Student: The target is a zinc ribbon domain-containing protein from Clostridia: MKNIKNKIETIKNDIIKVNNKEYKDIFNNILSVLDDLSKVTEELIVRQESLEENIQYLDEDVTGLQDELFEEVTIEDLIEMDDEFVEINCKNCNKSLFVEKESIDNNKNIPCPFCHNDAI

The starting binder is this nanobody: QWQLVESGGGLVQAGGSLRLSCTASYFPLRNLDVGWYRQTAGNEREWVAYIESGGTTDYADSVKGRFTISRDNAKNTVYLQMNSLKPEDTAVYYCAALLIYRGPPVYVRLYWGQGTPVTVSS

Predicted starting complex, target first:
């Protein structure tokens, strides 16, 4: 932006040296268009920066909503969300965990959160 | 309705590469552990790779150095990059998502995908 503004000032100073009025008027009209374009370009840059900030805030809001919906899962929520949990011991690491009965009934394989192999 | 969908499976020559994707609908994977498992006909399902919600990864010995599990929470997707594929890697690949409450006792809710077949030809 500074280089464009500096170039415009240089051209403006060169136009002062033109003696032909008709050419001078034409060049001044061109300079006016260049000034207007420079201003629109500056507005577009500011708008782009604002949009980038809004996208960042939106991304943070979506992440926060996802966290609120699922990070607030408590033991009471787990029990209320489903009828029954069954205690199992991992066949690989022998650690105890409670698994939703529907998961056991519907699946032959239950991953262990401790050792990552099948617990049953 | 919570759904996991695997994609990226197919036919590849030995020494080749595939990238599997596991994408969740209607729930974020950000707070869940995700594992990849594979199964050949007549055999038990075998653990392949695991990524914890915090980003810690672990691999079965048979795939260490060849496979990489990664997470892209913005796309709600977990990837399995499979390099230097061998005919022994031929299987149906499943992803599993685990919702874990880690208080004593530990409670788990499990979601499986439908599977994506991978065939590695000689």

Tutor: Every structure and binding effect we discuss is computed rather than measured.

Student: The first trial is R30S+L98I, numbering sequentially along each chain. The binder's Arg30, in CDR1, forms a salt bridge with target Asp67, and its Leu98, in CDR3, rests against target Pro111 and Pro113. Is this an upgrade on the template, our best design so far?

Tutor: No, a predicted downgrade, so the template stays. The variant cannot be placed reliably on the target. Losing the charge or moving the side-chain branch nearer the backbone could each be responsible.

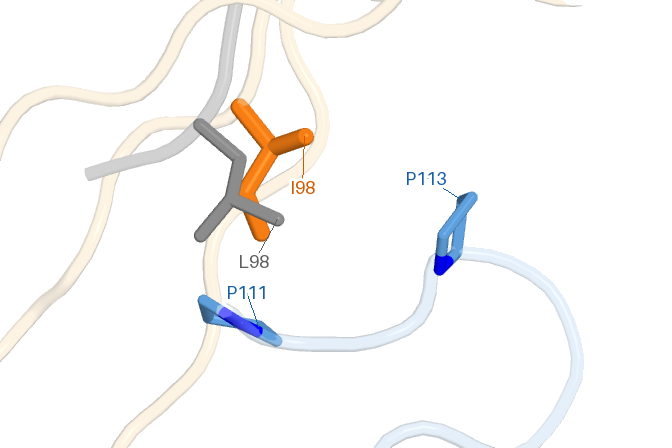
L98I beside target Pro111 and Pro113, with the old side chain gray, the new one orange and target residues blue. Only one of the repeated predictions is pictured each time, with dashes for its possible hydrogen bonds; the discussion ignores those that don't recur across predictions.

Student: In P28L+Y107W, CDR1's Pro28 starts against target Gln66 and Phe70, and CDR3's Tyr107 against target Ile75, Leu78, Phe85 and Phe98. Would the binder bind better or worse afterward?

Tutor: Neither, it is expected to be similar, and we keep the template. Leu28 adds contact with target Glu72 and a backbone hydrogen bond to Glu71. Trp107 gives up target Ile75, and binder Val108 loses its backbone bond to target Glu100, so gains and losses may cancel.

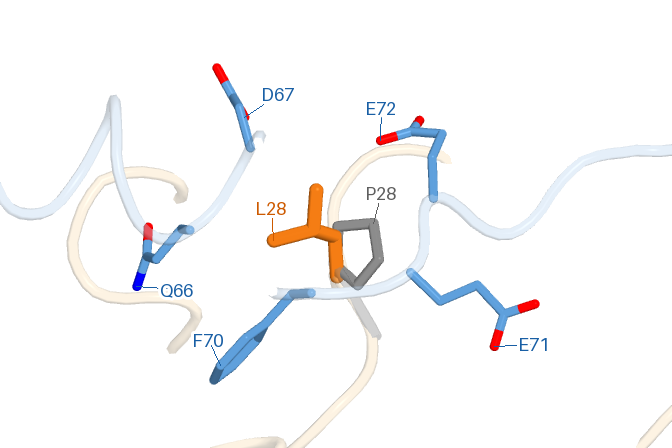
P28L near target Gln66, Phe70, Glu71 and Glu72, with the old binder overlaid on the new pose.

Student: Y50H+Y107I changes that same Tyr107 and CDR2's Tyr50, which leans on target His116. Claim: this variant is a better binder than the template. Agree or disagree?

Tutor: Disagree; it is predicted to bind worse and is set aside. No dependable binding arrangement emerges. Both swaps shrink a broad aromatic surface, which may weaken packing at either site.

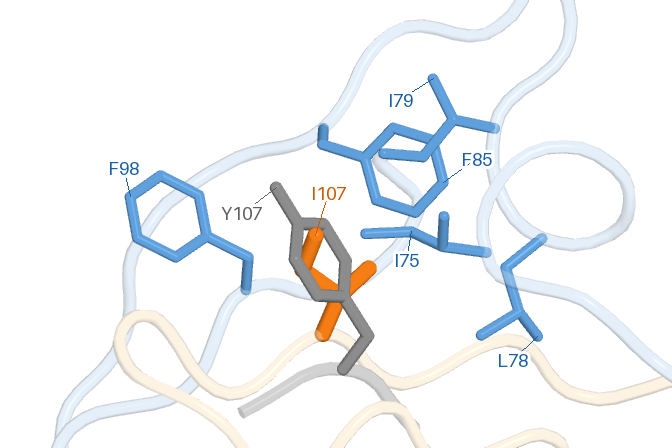
Y107I among target Ile75, Leu78, Ile79, Phe85 and Phe98.

Student: Y26G+P28L alters CDR1, where Tyr26 has no lasting contact and Pro28 meets target Gln66 and Phe70. Does it improve binding, or is it a liability?

Tutor: Neither; it is modelled as neutral, and the template stands. Gly26 only grazes target Phe70, while Leu28 keeps proline's partners. This stretch seems tolerant of different side chains.

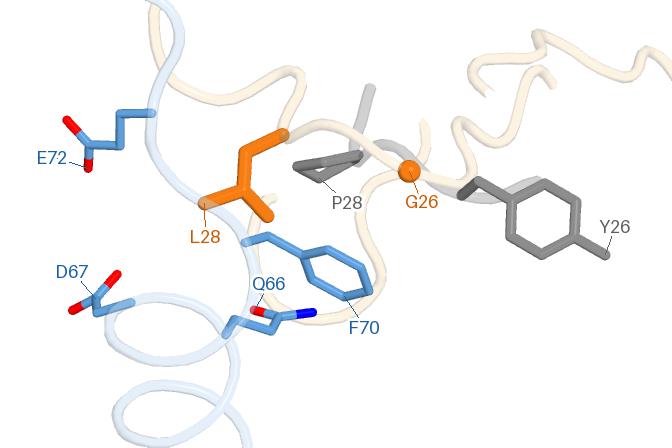
Y26G+P28L near target Gln66, Asp67, Phe70 and Glu72.

Student: L98D replaces the binder leucine lying against target Pro111 and Pro113. Does this variant bind less well than the template?

Tutor: Yes, less well by prediction, so Leu98 stays. Its placement is too uncertain to read contacts from. Burying a carboxylate against nonpolar proline rings probably strips away water without supplying a partner for the charge.

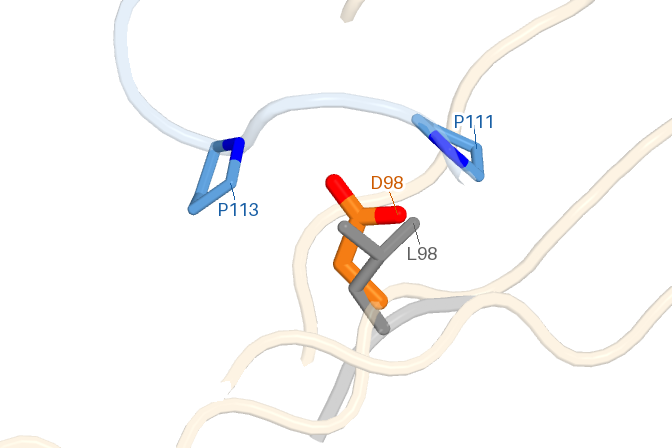
L98D beside target Pro111 and Pro113, with the variant overlaid on the earlier pose.

Student: P105A+V108M sits in CDR3. Pro105 touches target Phe98, while Val108 touches target Leu97 and Pro113 and makes backbone hydrogen bonds with Phe98 and Glu100. Does the pair impair binding?

Tutor: No, it improves predicted binding and becomes the template. Ala105 still meets target Phe98, and Met108 keeps valine's contacts while also reaching target Val99. The longer, flexible side chain may fill this hydrophobic patch better, though neither swap is tested alone.

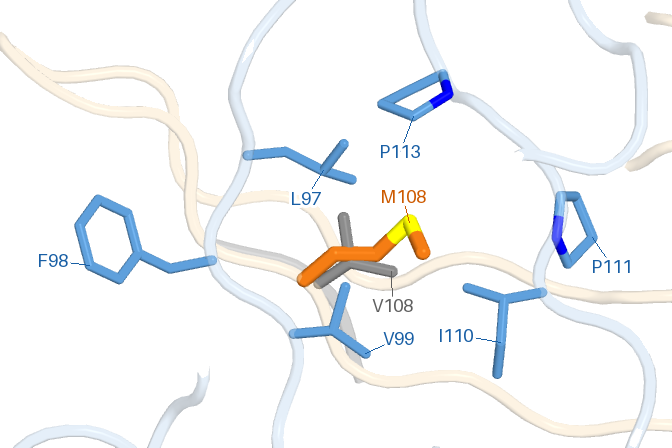
V108M among target Leu97, Phe98, Val99 and Pro113.

Student: For F27I+D58H, CDR1's Phe27 currently just brushes target Phe70, and CDR2's Asp58 lies against target His116. Is the pair an upgrade?

Tutor: No, more of a sidegrade in the predictions, so it is not carried forward. Ile27 contacts target Val73, and His58 stays against target His116. Trading one small hydrophobic contact for another apparently changes little.

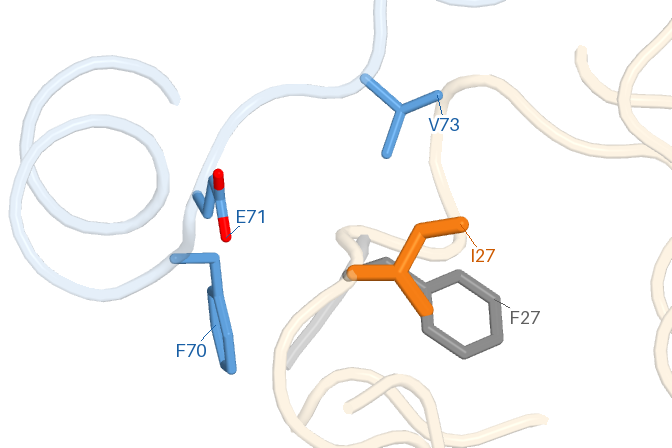
F27I near target Phe70, Glu71 and Val73.

Student: L99D changes a CDR3 leucine with no consistent target contact in this template. Would the binder bind better or worse after it?

Tutor: Better, as computed, and Asp99 joins the template. It contacts target Ile75, while binder Tyr101 gains target Glu76. Met108's contact with target Val99 and binder Arg109's salt bridge to target Glu100 both lapse. Aspartate may suit this spot because Ile75 begins a helix, where exposed backbone NH groups welcome negative charge.

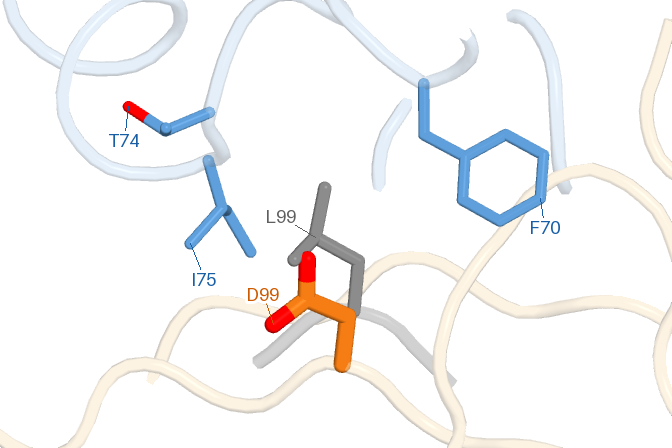
L99D near target Phe70, Thr74 and Ile75.

Student: R102M+R109M replaces two CDR3 arginines. Arg102 skims target Pro113 and Phe114; Arg109 hydrogen-bonds to the backbone of target Val73 and touches Leu78 and Glu100. Claim: this variant binds better than the template. Agree or disagree?

Tutor: Disagree; it is predicted to bind far worse, and both arginines stay. Met102 finds no stable partner, and Met109 lies against target Phe85 and Glu100 without the hydrogen bond. Losing a positive donor near acidic target residues is a plausible cause, but either swap could contribute.

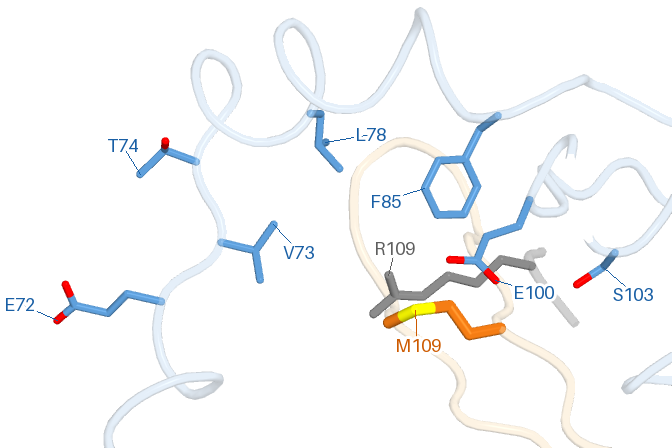
R109M among target Glu72, Val73, Leu78, Phe85 and Glu100.

Student: Consider Y107L+M108V. Binder Tyr107 now touches target Ile79, Phe85 and Phe98, and Met108's side chain meets target Leu97 and Pro113. Does the pair improve binding, or is it a liability?

Tutor: It's a large predicted liability, so the template holds. The binder shifts, with Leu107 retaining only target Phe85, and Val108 keeping its backbone bonds but losing target Leu97. Binder Asp99 and Tyr101 also lose contacts on the target helix. Together, the smaller side chains probably underfill this hydrophobic surface.

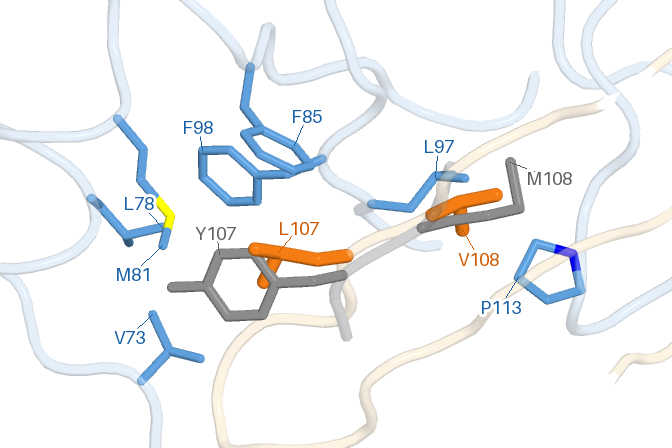
Y107L+M108V near target Phe85, Leu97, Phe98 and Pro113, with the old binder overlaid on the new pose.

Student: D99F swaps out the binder aspartate that contacts target Ile75. Does this variant bind less well than the template?

Tutor: Yes, it is expected to bind less well, so Asp99 remains. Phe99 hardly reaches Ile75, although binder Arg109 regains its salt bridge to target Glu100. With leucine and phenylalanine both behind aspartate, the position seems to prefer something small and polar.

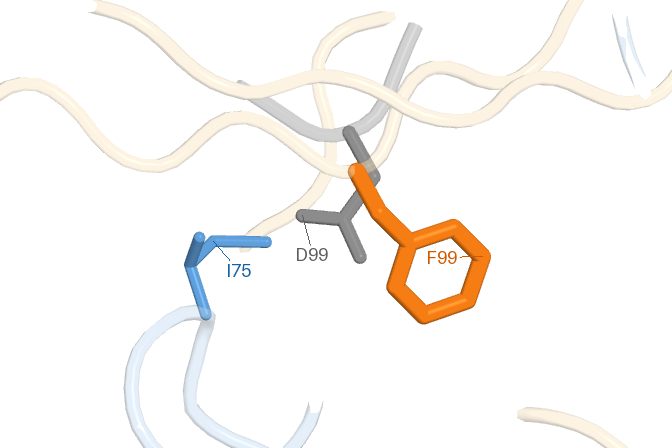
D99F beside target Ile75.

Student: In R30Q+M108W, binder Arg30 now only brushes target Gln66, while Met108 sits against target Leu97 and Pro113, with backbone bonds to Phe98 and Glu100. Do these swaps impair binding?

Tutor: Yes, predicted binding is severely impaired, and neither is kept. There is no trustworthy model of the complex. A rigid indole may be too bulky where the backbones pair, though I cannot exclude an effect of Gln30.

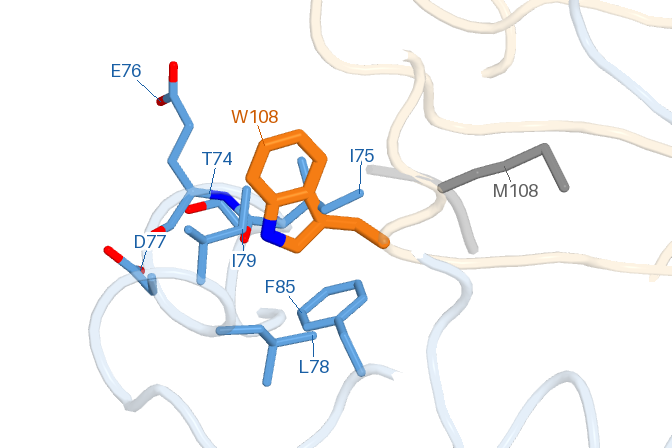
M108W with target Ile75, Leu78, Ile79 and Phe85, the variant overlaid on the earlier pose.

Student: Y107N+R109Y replaces the binder's ring against target Ile79, Phe85 and Phe98, and its arginine bonded to target Val73. Is that an upgrade?

Tutor: No, a steep computed downgrade, leaving the template unchanged. The new contacts are unknown because the binder's position is uncertain. Asparagine likely covers the hydrophobic patch poorly, and tyrosine lacks arginine's charge.

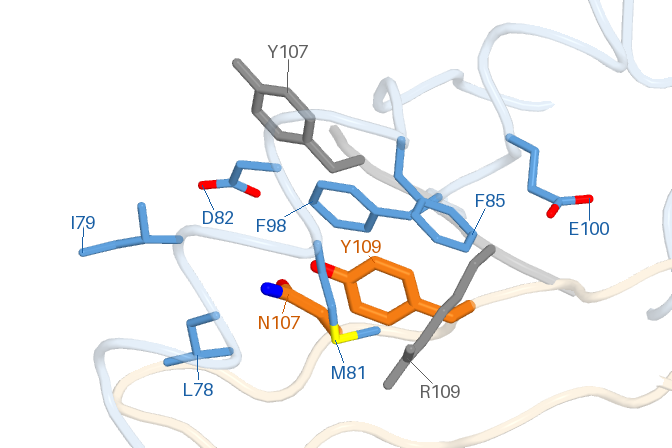
Y107N+R109Y near target Leu78, Ile79, Phe85, Phe98 and Glu100.

Student: For D58Y+R109K, binder Asp58 touches target His116, and Arg109 meets target Val73, Leu78 and Glu100. Would the binder bind better or worse after these swaps?

Tutor: Better, by prediction, and this becomes the template. Tyr58 rests on target His116. Lys109 keeps the bond to target Val73 and the Glu100 contact, and adds a salt bridge with Glu72. Binder Asp99 now hydrogen-bonds to the backbone of target Ile75. Both aromatic packing and the new charge pair may help; the credit cannot be divided.

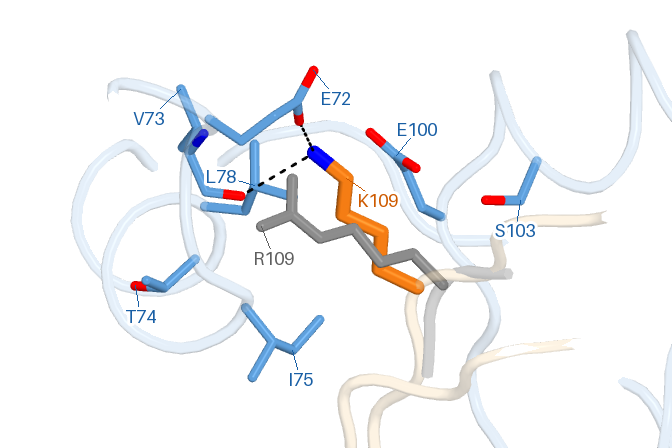
R109K among target Glu72, Val73, Ile75, Leu78 and Glu100.

Student: K109Y changes only that lysine, with its links to target Glu72, Val73 and Glu100. Claim: this variant is a better binder than the template. Agree or disagree?

Tutor: Disagree; it is modelled to bind far worse, so Lys109 stays. The binder repositions, and Tyr109 lies against target Phe85 and Glu100 without the salt bridge or hydrogen bond. Binder Asp99 also loses target Ile75. Alongside the earlier methionine and tyrosine variants, this suggests the position needs a flexible, positive side chain.

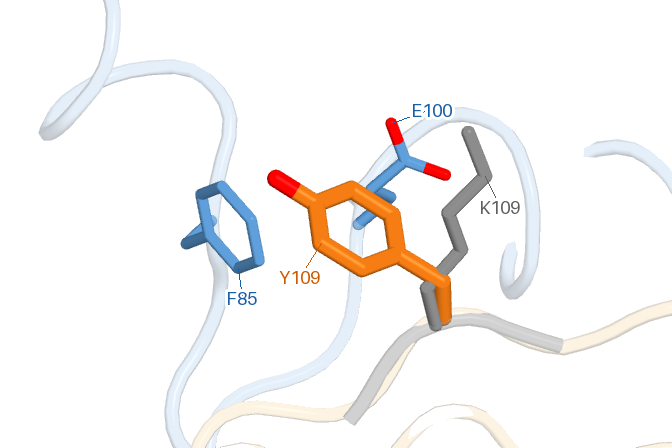
K109Y beside target Phe85 and Glu100, with the old binder overlaid on the new pose.

Student: Which design ranks highest overall?

Tutor: The one carrying D58Y+L99D+P105A+V108M+R109K. It is predicted to bind far better than the start, with moderate confidence in its interface: QWQLVESGGGLVQAGGSLRLSCTASYFPLRNLDVGWYRQTAGNEREWVAYIESGGTTYYADSVKGRFTISRDNAKNTVYLQMNSLKPEDTAVYYCAALDIYRGPAVYMKLYWGQGTPVTVSS

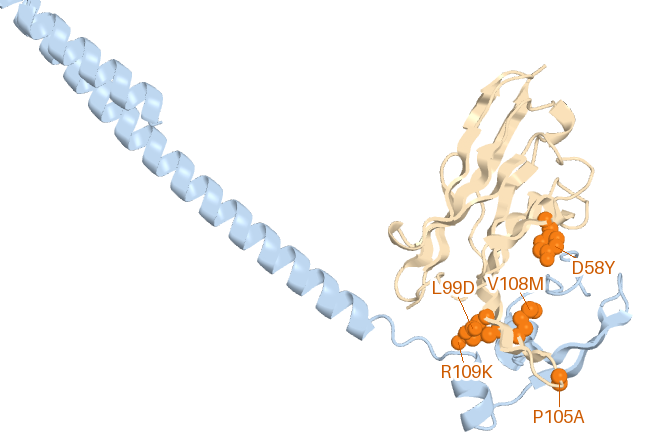
The whole final complex, with the target pale blue, the binder pale orange and side chains that differ from the start as orange spheres.

Student: What does this target want from a binder?

Tutor: The predictions favor a CDR3 whose residues 106 and 108 pair backbones with the target strand at Phe98 and Glu100. Around that, they favor a large aromatic at 107 against target Phe85 and Phe98, methionine at 108 against target Leu97 and Pro113, and leucine at 98 against target Pro111. The preferred polar residues are aspartate at 99, by target Ile75, and a positive side chain at 109, with lysine reaching target Glu72 and Val73. Binder Tyr37, Trp47, Tyr50, Tyr58 and Trp112 cover target loop residues around Pro111 and His116, though their individual contributions are untested.

They argue against negative charge at binder position 98, hydrophobic bulk at 99 and uncharged residues at 109. On the weaker evidence of paired swaps, they also discourage smaller, nonaromatic residues at 107 and tryptophan at 108, while positions 26 to 28 appear to leave room for variation.